Scientist: The target is UPF0201 protein DRN54_00235, from the TACK group.

Target sequence: MFSPRRVSSRTLSEEKLLVRVEAEVYPTEDPEKVLEAVRKIFPKIGLRVKWIDSSALVEGSGEGLEVLENLKRLLRERRIRAAARRILKSLIRENVLVFYLNKQAAYVGKASFTEPFVESPLPPIRVDVRAANLEEVVRWLTE

Starting minibinder sequence: GMSSAELYEFLERAADVLDENPDDEEFEALFIQLVQAIQRGDRKKIEEIMRKFRELIKRHPEKYKELQFLQ

The predicted pose of the binder on its target:
């Protein structure tokens, strides 16, 4: 039943939803503060600091809509749901949706979209969402 | 060029325009292209798309009155 080729008419609650978050930690940043910033957006994802030589990465994964509930709340608080819906829909590639959140905004508990490669003095929070029906996930996230 | 904050502020207002004009295929195509160009960091393409937005807005000033600040 949960074959990637056949998932089309199932209710949202019956579909696997996998979420991975990552935030690079620059040498000038405090890894625990980066972790706290990510936790403010994704409090239901278990996060850890992974060390690679002198570099650090905050990372975590979770399943199900509950791990996105706080992001949904933050999008509603900011009156950006219409933009978020259209932005996220434009970024869906098959069963994969990748988007980036501004880390500086996350420090103050706000969700703000940003670019993956430029303009921020700090690397962004990368969010990778995988599901059979990402259109329905995005609709739910931005309603 | 426009900063990330300015681009996303524009996208917010443009989304409202699309909600009011759901059949505007030309505007929607530019919106999608802009989002995708931003995602891949294509600065030359971002500038090209913004120029096209400004021209489209100029051609139909009443339809895009919420976006006149871009002029």
């Amino acid at each position: 039943m949960f074959s990637p080729r056949r998932v089309s008419s199932r209710t949202l609650s019956e579909e696997k939803l996998l979420v991975r978050v990552e935030a690079e930690v620059y040498p000038t940043e405090d890894p625990e503060k980066v972790l706290e910033a990510v936790r403010k957006i994704f409090p239901k994802i278990g996060l850890r600091v992974k060390w690679i030589d002198s570099s650090a990465l905050v990372e975590g994964s979770g399943e199900g809509l509950e791990v996105l509930e706080n992001l949904k709340r933050l999008l509603r608080e900011r009156r950006i749901r219409a933009a978020a819906r259209r932005i996220l829909k434009s970024l869906i590639r098959e069963n994969v949706l990748v988007f980036y959140l501004n880390k500086q905004a996350a420090y103050v508990g706000k969700a703000s979209f940003t670019e993956p490669f430029v303009e921020s003095p700090l690397p962004p929070i990368r969010v990778d969402v995988r599901a059979a029906n990402l259109e329905e996930v995005v609709r739910w996230l931005t309603e | 060029g426009m900063s990330s904050a300015e681009l996303y502020e524009f996208l917010e207002r443009a989304a409202d325009v699309l909600d009011e004009n759901p059949d505007d295929e030309e505007f929607e195509a530019l919106f999608i292209q802009l989002v995708q160009a931003i995602q891949r960091g294509d600065r030359k393409k971002i500038e090209e798309i913004m120029r096209k937005f400004r021209e489209l807005i100029k051609r139909h000033p009443e339809k895009y009155k919420e976006l006149q600040f871009l002029q």

Colleague: All structures and binding effects here are inferred by computation, not measured.

Scientist: Is binding better after Phe31Tyr/Ile32Val in the binder, or not?

Colleague: It's predicted to be far worse. On the binder's second helix, Phe31 rests against target Arg86 and Ile32 grazes target Ser90. The variant adds a hydroxyl to one and trims the other, and has no reliable bound pose to show which matters.

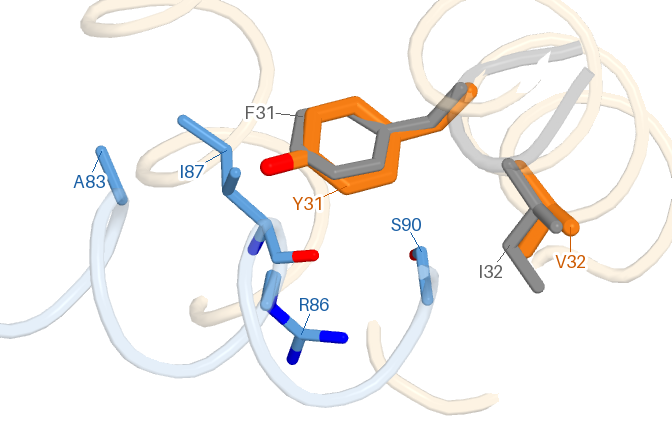
Phe31Tyr/Ile32Val overlaid on the earlier pose, with old side chains gray, new ones orange, and target Ala83, Arg86, Ile87 and Ser90 blue. The close-ups each come from a single predicted structure, whose polar contacts are dashed; the text counts only contacts that most of the models share.

Scientist: How does binding shift, if at all, with Ser4Lys/Val35Tyr?

Colleague: It shifts sharply downward in the prediction. Binder Ser4, on the first helix, touches target Glu115, while Val35 nestles among target Ile87, Ser90 and Leu91. The variant can't be placed with confidence. Tyrosine may be too bulky for that patch, though the lysine could contribute.

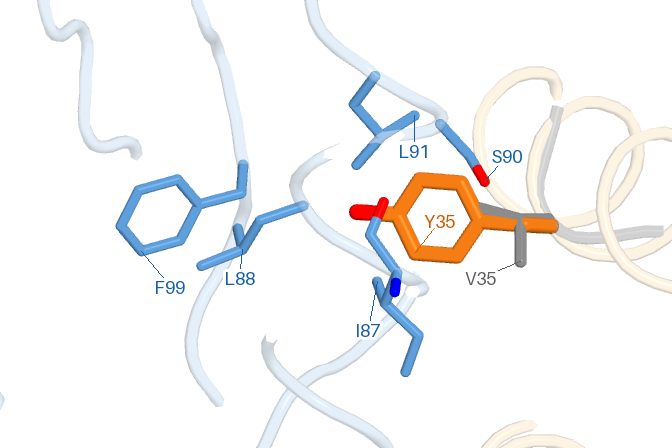
Val35Tyr overlaid on the earlier pose, near target Ile87, Ser90 and Leu91.

Scientist: Does Gln39Met leave the binder's affinity intact?

Colleague: No, predicted affinity drops steeply. Gln39, on the second helix, lies against target Leu91 and hydrogen-bonds to the backbone of target Val98. Methionine lacks the amide for that bond, and no convincing pose remains. With the rest of the binder unchanged, perhaps nothing makes up for the loss.

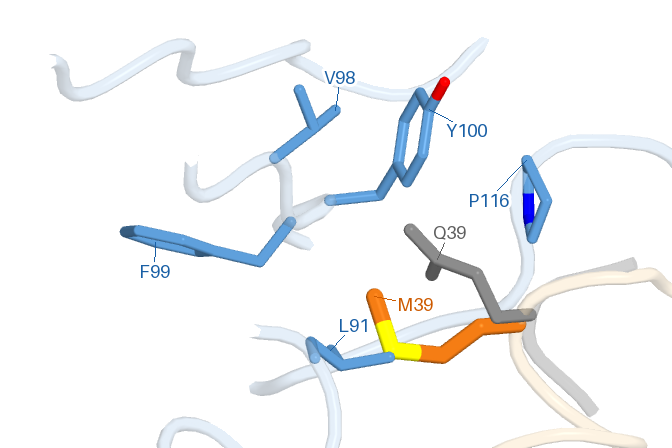
Gln39Met overlaid on the earlier pose, near target Leu91, Val98 and Tyr100.

Scientist: Does Ser4Asn/Gln39Phe weaken or strengthen binding?

Colleague: It weakens predicted binding greatly, leaving the pose uncertain. Phenylalanine can't supply the hydrogen bond to target Val98 either, and its rigid ring needs more room. Asparagine also adds bulk beside target Glu115, so either mutation could be responsible.

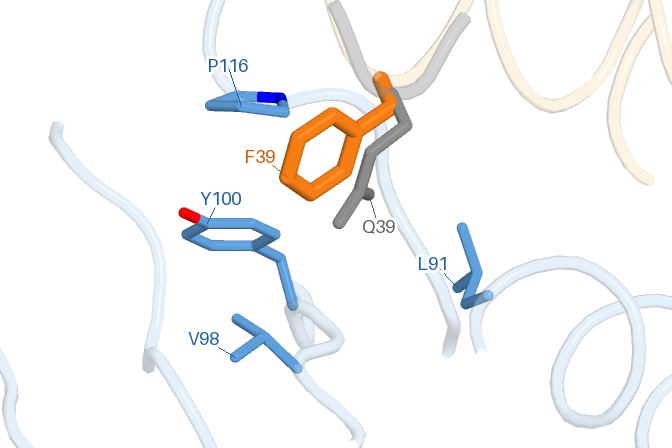
Gln39Phe with target Leu91, Val98, Tyr100 and Pro116.

Scientist: Does Ala15Tyr/Arg43Ile make this a weaker binder?

Colleague: Yes, it's modelled as weaker, and it sits differently. Binder Ala15 touches target Ala83, whereas Tyr15 meets target Arg78, Ile80, Ser112 and Thr114 and hydrogen-bonds to the Phe113 backbone. On the third helix, Arg43 forms a salt bridge with target Glu115, but Ile43 only brushes target Val118. The ring's new contacts apparently don't repay the altered pose and lost charge pair.

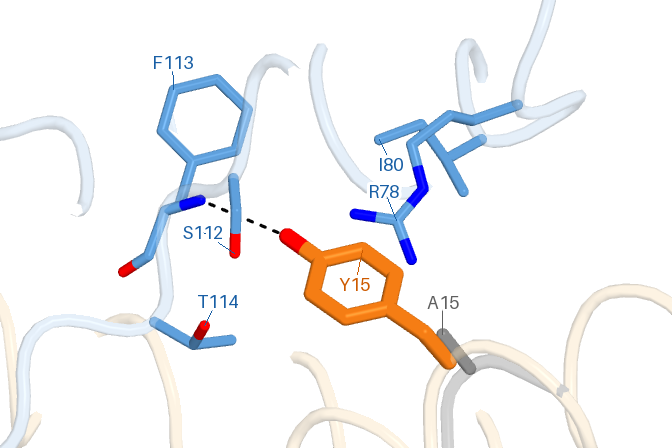
Ala15Tyr with the old binder overlaid on the new pose, near target Arg78, Ile80, Ser112, Phe113 and Thr114.

Scientist: Is binding better after Val35Trp/Arg43Lys?

Colleague: No, it's computed to be much worse, with no dependable pose. Lysine keeps the positive charge facing target Glu115, though with less reach. My stronger suspicion is that tryptophan can't fit where valine meets target Ile87 and Leu91, but the two effects aren't separated.

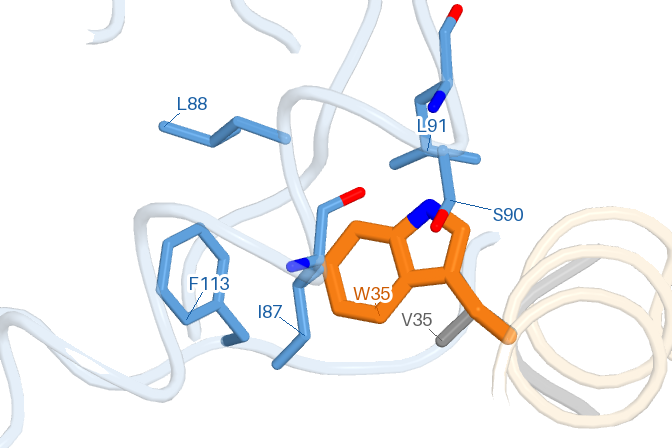
Val35Trp overlaid on the earlier pose, near target Ile87, Ser90 and Leu91.

Scientist: Which way does binding shift with Phe31Asp/Arg43Ala?

Colleague: Far downward, by prediction. Aspartate might seem a natural partner for target Arg86, but it removes the ring lying against that side chain, and alanine can't form the salt bridge to target Glu115. No clear pose emerges, plausibly because two separate supports go at once.

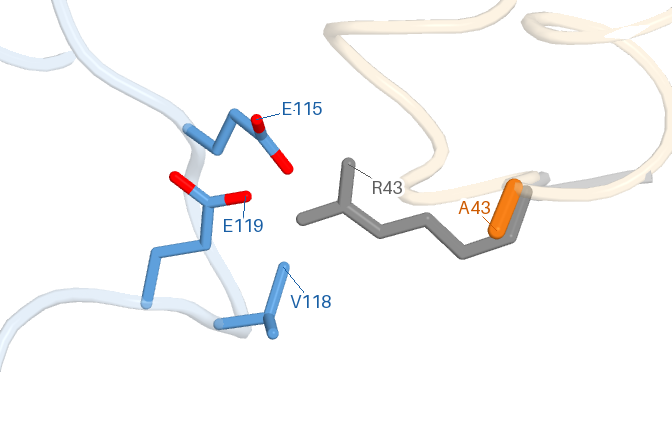
Arg43Ala overlaid on the earlier pose, near target Glu115, Val118 and Glu119.

Scientist: Does Ser4Thr/Asp16Glu leave affinity intact?

Colleague: No, computed affinity drops. Thr4 hydrogen-bonds to target Glu115, which serine simply touches. On the first helix, Asp16 skims target Ala82, while Glu16 finds no lasting partner. Binder Ile32 also settles against target Ser90. These contacts don't explain the decline.

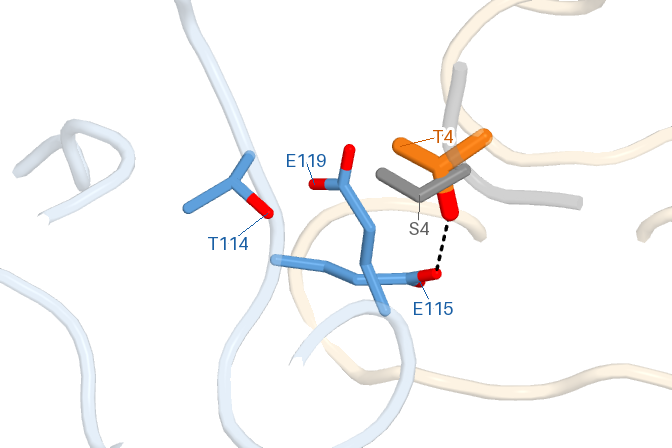
Ser4Thr with target Thr114, Glu115 and Glu119.

Scientist: Does Val35Gln weaken or strengthen binding?

Colleague: It weakens modelled binding severely, and the binder has no well-defined placement. This isolates position 35. Valine offers a compact, nonpolar surface to target Ile87 and Leu91. Glutamine is longer, and burying its polar amide there would probably cost hydrogen bonds to water without replacing them.

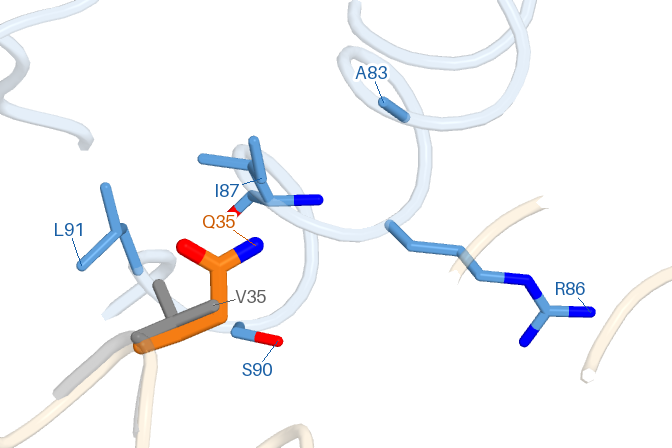
Val35Gln overlaid on the earlier pose, near target Ile87, Ser90 and Leu91.

Scientist: Is the binder weaker with Val35Arg/Gln39Leu?

Colleague: Yes, it's expected to be far weaker. Arginine brings a long, charged side chain to the same hydrophobic patch, and leucine gives up glutamine's bond to the target Val98 backbone. Both could hurt, but there is no trustworthy pose to inspect.

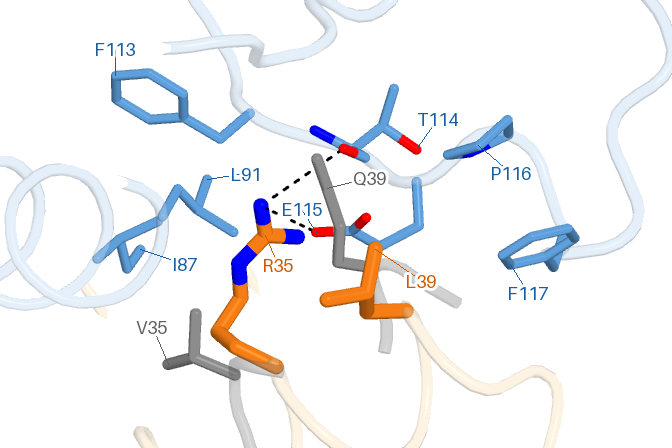
Val35Arg/Gln39Leu with target Ile87, Leu91, Phe113, Glu115 and Pro116.

Scientist: Is binding better after Ala15Tyr/Leu18Trp/Val35Ser, or not?

Colleague: It's much worse in the prediction, with the pose unresolved. On the first helix, large rings replace Ala15 against target Ala83 and Leu18 against target Arg86. Serine meanwhile removes most of valine's nonpolar surface. Crowding in one place and poor filling in another are both plausible.

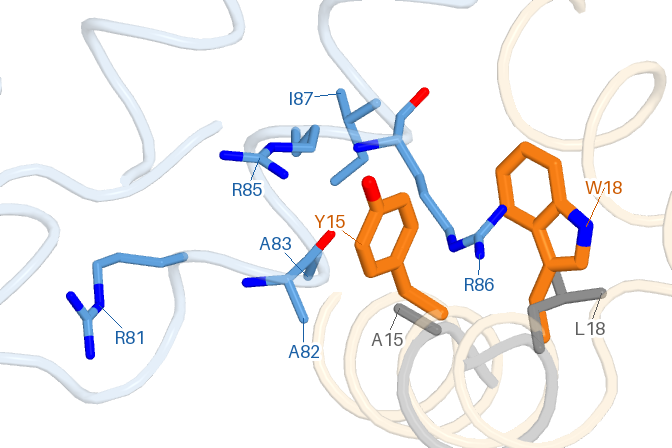
Ala15Tyr/Leu18Trp overlaid on the earlier pose, near target Ala82, Ala83 and Arg86.

Scientist: How does binding shift, if at all, with Glu12Asp?

Colleague: Predicted binding falls a long way, so the starting design is still the running best. Glu12, on the first helix, leans on target Ala83. Aspartate keeps the charge and is just one methylene shorter, yet yields no reliable pose. It may hold that charge too close to a nonpolar contact, and it generally suits helices less well.

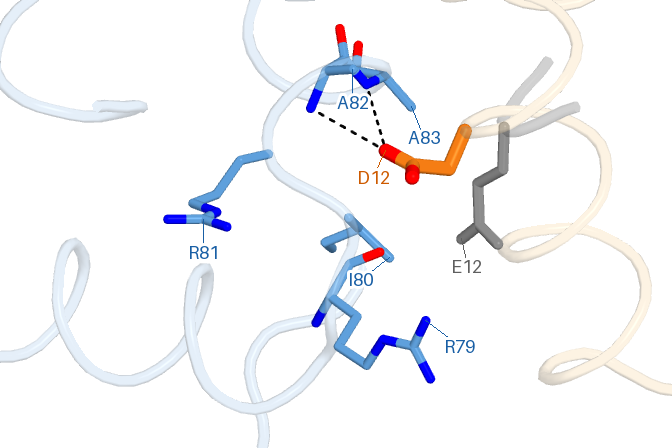
Glu12Asp with target Arg79, Ile80 and Ala83.

Scientist: Does Glu12Thr/Asp16Glu leave affinity intact?

Colleague: Predicted affinity actually increases, and this becomes the running best. Thr12 only grazes target Ala83, Glu16 loses aspartate's faint contact with target Ala82, and binder Ile32 now rests on target Ser90. Asp16Glu and that Ile32 contact also appear in the weaker Ser4Thr/Asp16Glu variant, so neither guarantees a gain. An uncharged residue at 12 may help, but it isn't tested alone.

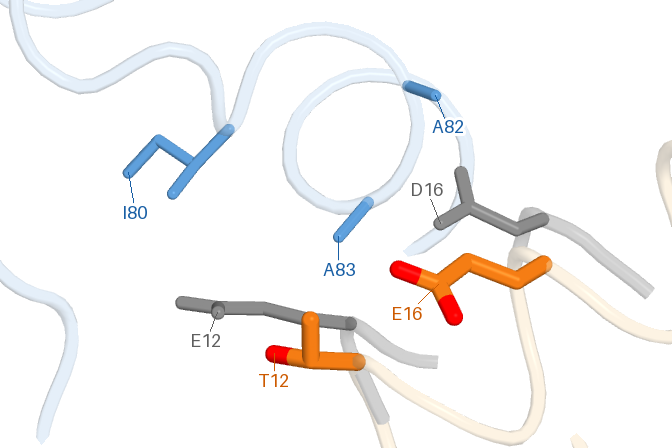
Glu12Thr/Asp16Glu with target Ile80, Ala82 and Ala83.

Scientist: On that background, does Val35Ala/Gln39Met/Lys65Arg weaken or strengthen binding?

Colleague: It weakens computed binding heavily, and no credible pose remains. Alanine shrinks the side chain facing target Ile87 and Leu91. Gln39, here touching target Leu91 and Tyr100, again loses the amide that bonds to target Val98. Binder Lys65 sits in a loop with no stable target contact, making it the least likely cause.

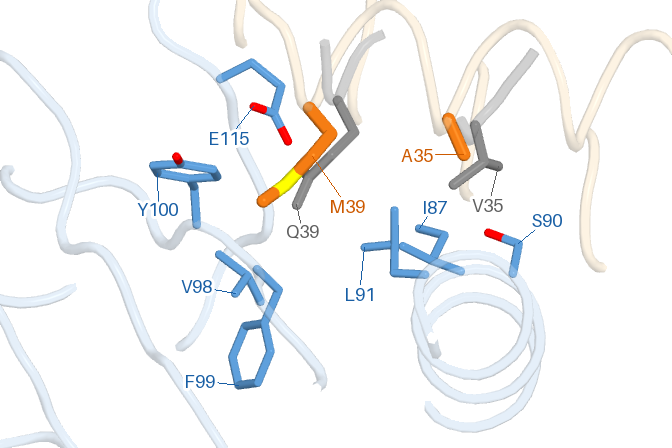
Val35Ala/Gln39Met with target Ile87, Leu91, Val98 and Tyr100.

Scientist: Does Tyr8Phe make this a weaker binder?

Colleague: It's predicted to be stronger, in fact, and Phe8 joins the running best. Tyr8, on the first helix, lies against target Ile87, Phe113 and Thr114 and hydrogen-bonds to the Thr114 backbone. Phenylalanine keeps those ring contacts without the bond. The hydroxyl may cost more to pull out of water than its hydrogen bond returns.

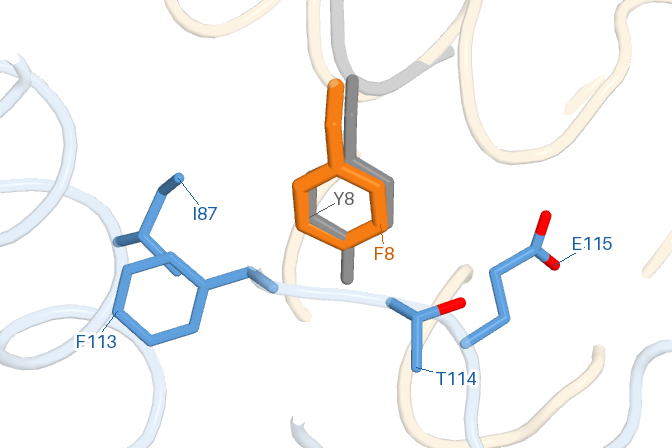
Tyr8Phe with target Ile87, Phe113 and Thr114.

Scientist: Is binding better after Ser4Asp/Thr12Leu/Leu18Val?

Colleague: No, it's modelled as far worse, with no settled pose. In the running best, Ser4 hydrogen-bonds to target Thr114 and the Glu115 backbone, and aspartate there could repel the Glu115 side chain. Leu12 also adds bulk by target Ala83, and Val18 shortens the reach toward target Arg86. Any of these could contribute.

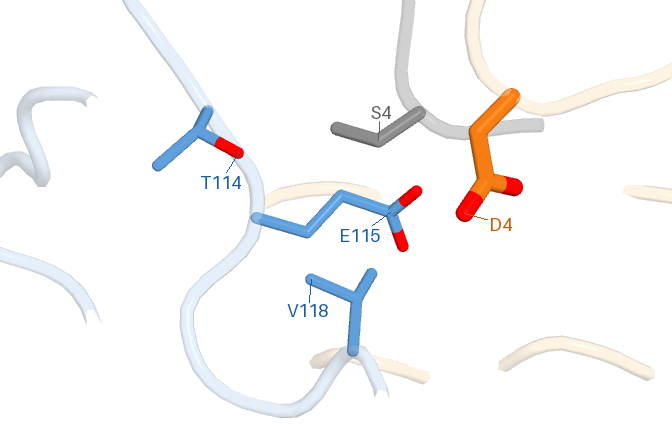
Ser4Asp overlaid on the earlier pose, near target Thr114, Glu115 and Val118.

Scientist: How does binding shift with Gln36His/Ile38Leu/Gln39Met?

Colleague: It shifts upward in the prediction, and these second-helix mutations are all kept. His36 retains glutamine's hydrogen bond to the target Ser90 backbone and adds one to target Arg93. Leu38 touches target Glu115 as isoleucine does. Met39 gives up the bond to target Val98 and lies across target Leu91, Tyr100 and Pro116. Elsewhere, binder Ala15 gains contact with target Ala82, Arg43 bonds to the target Phe117 backbone, and Val35 leaves target Ser90.

Gln39Met alone is predicted to be very damaging in the starting design, so its effect seems to depend on the surrounding sequence. No single mutation here can take the credit.

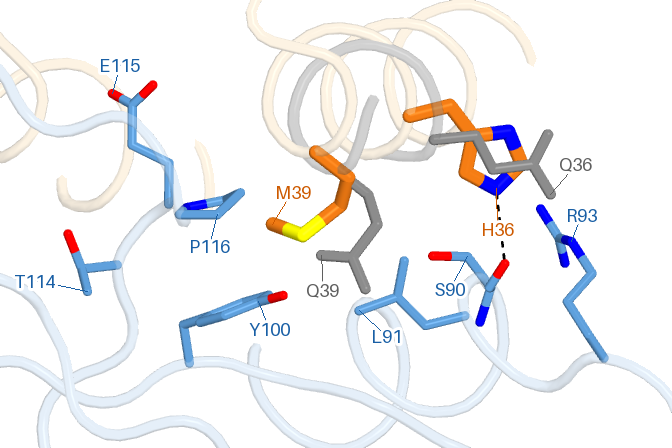
Gln36His/Gln39Met with target Ser90, Leu91, Arg93, Tyr100 and Pro116.

Scientist: Which design is best overall?

Colleague: That one, carrying Tyr8Phe/Glu12Thr/Asp16Glu/Gln36His/Ile38Leu/Gln39Met. It's predicted to bind far better than the start, with a confidently modelled interface.

Final sequence: GMSSAELFEFLTRAAEVLDENPDDEEFEALFIQLVHALMRGDRKKIEEIMRKFRELIKRHPEKYKELQFLQ

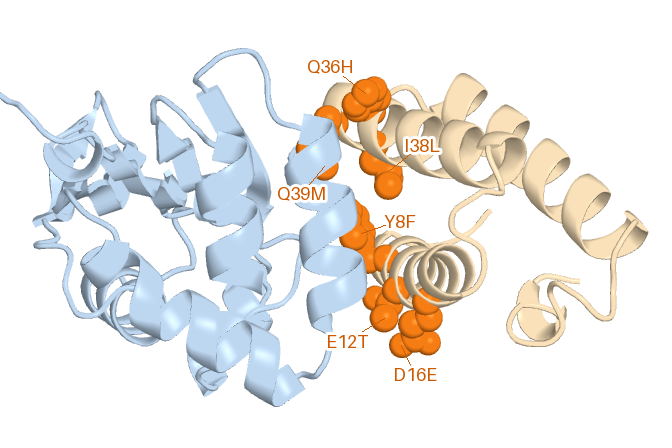
The final complex, with the target pale blue, the binder pale orange, and side chains that differ from the start as orange spheres.

Scientist: What does this target want from a binder?

Colleague: The predictions favor a closely fitted hydrophobic center. Binder Phe8 offers a ring without a hydroxyl to target Ile87 and Phe113, and compact Val35 meets target Ile87 and Leu91. Binder Leu18 and Phe31 lie along target Arg86, Ile32 covers target Ser90, and little Ala15 fits against target Ala82 and Ala83.

Around that center, the favored design matches charges. Binder Asp19 pairs with target Arg85 and Arg86, and Glu28 with Arg86, though neither is varied. Binder Arg43 pairs with target Glu115, where small, neutral Ser4 adds hydrogen bonding. Thr12 is favored together with Glu16, and Met39 together with His36 and Leu38.

The predictions argue against aspartate at 12 and against swapping Gln39 for a nonpolar residue without those neighboring mutations. Every variant replacing Val35 fares far worse, whether the substitute is larger, smaller or polar. Big rings at 15 and replacements of Ser4, Leu18, Phe31 or Arg43 also look risky, though that evidence comes only from combined mutations.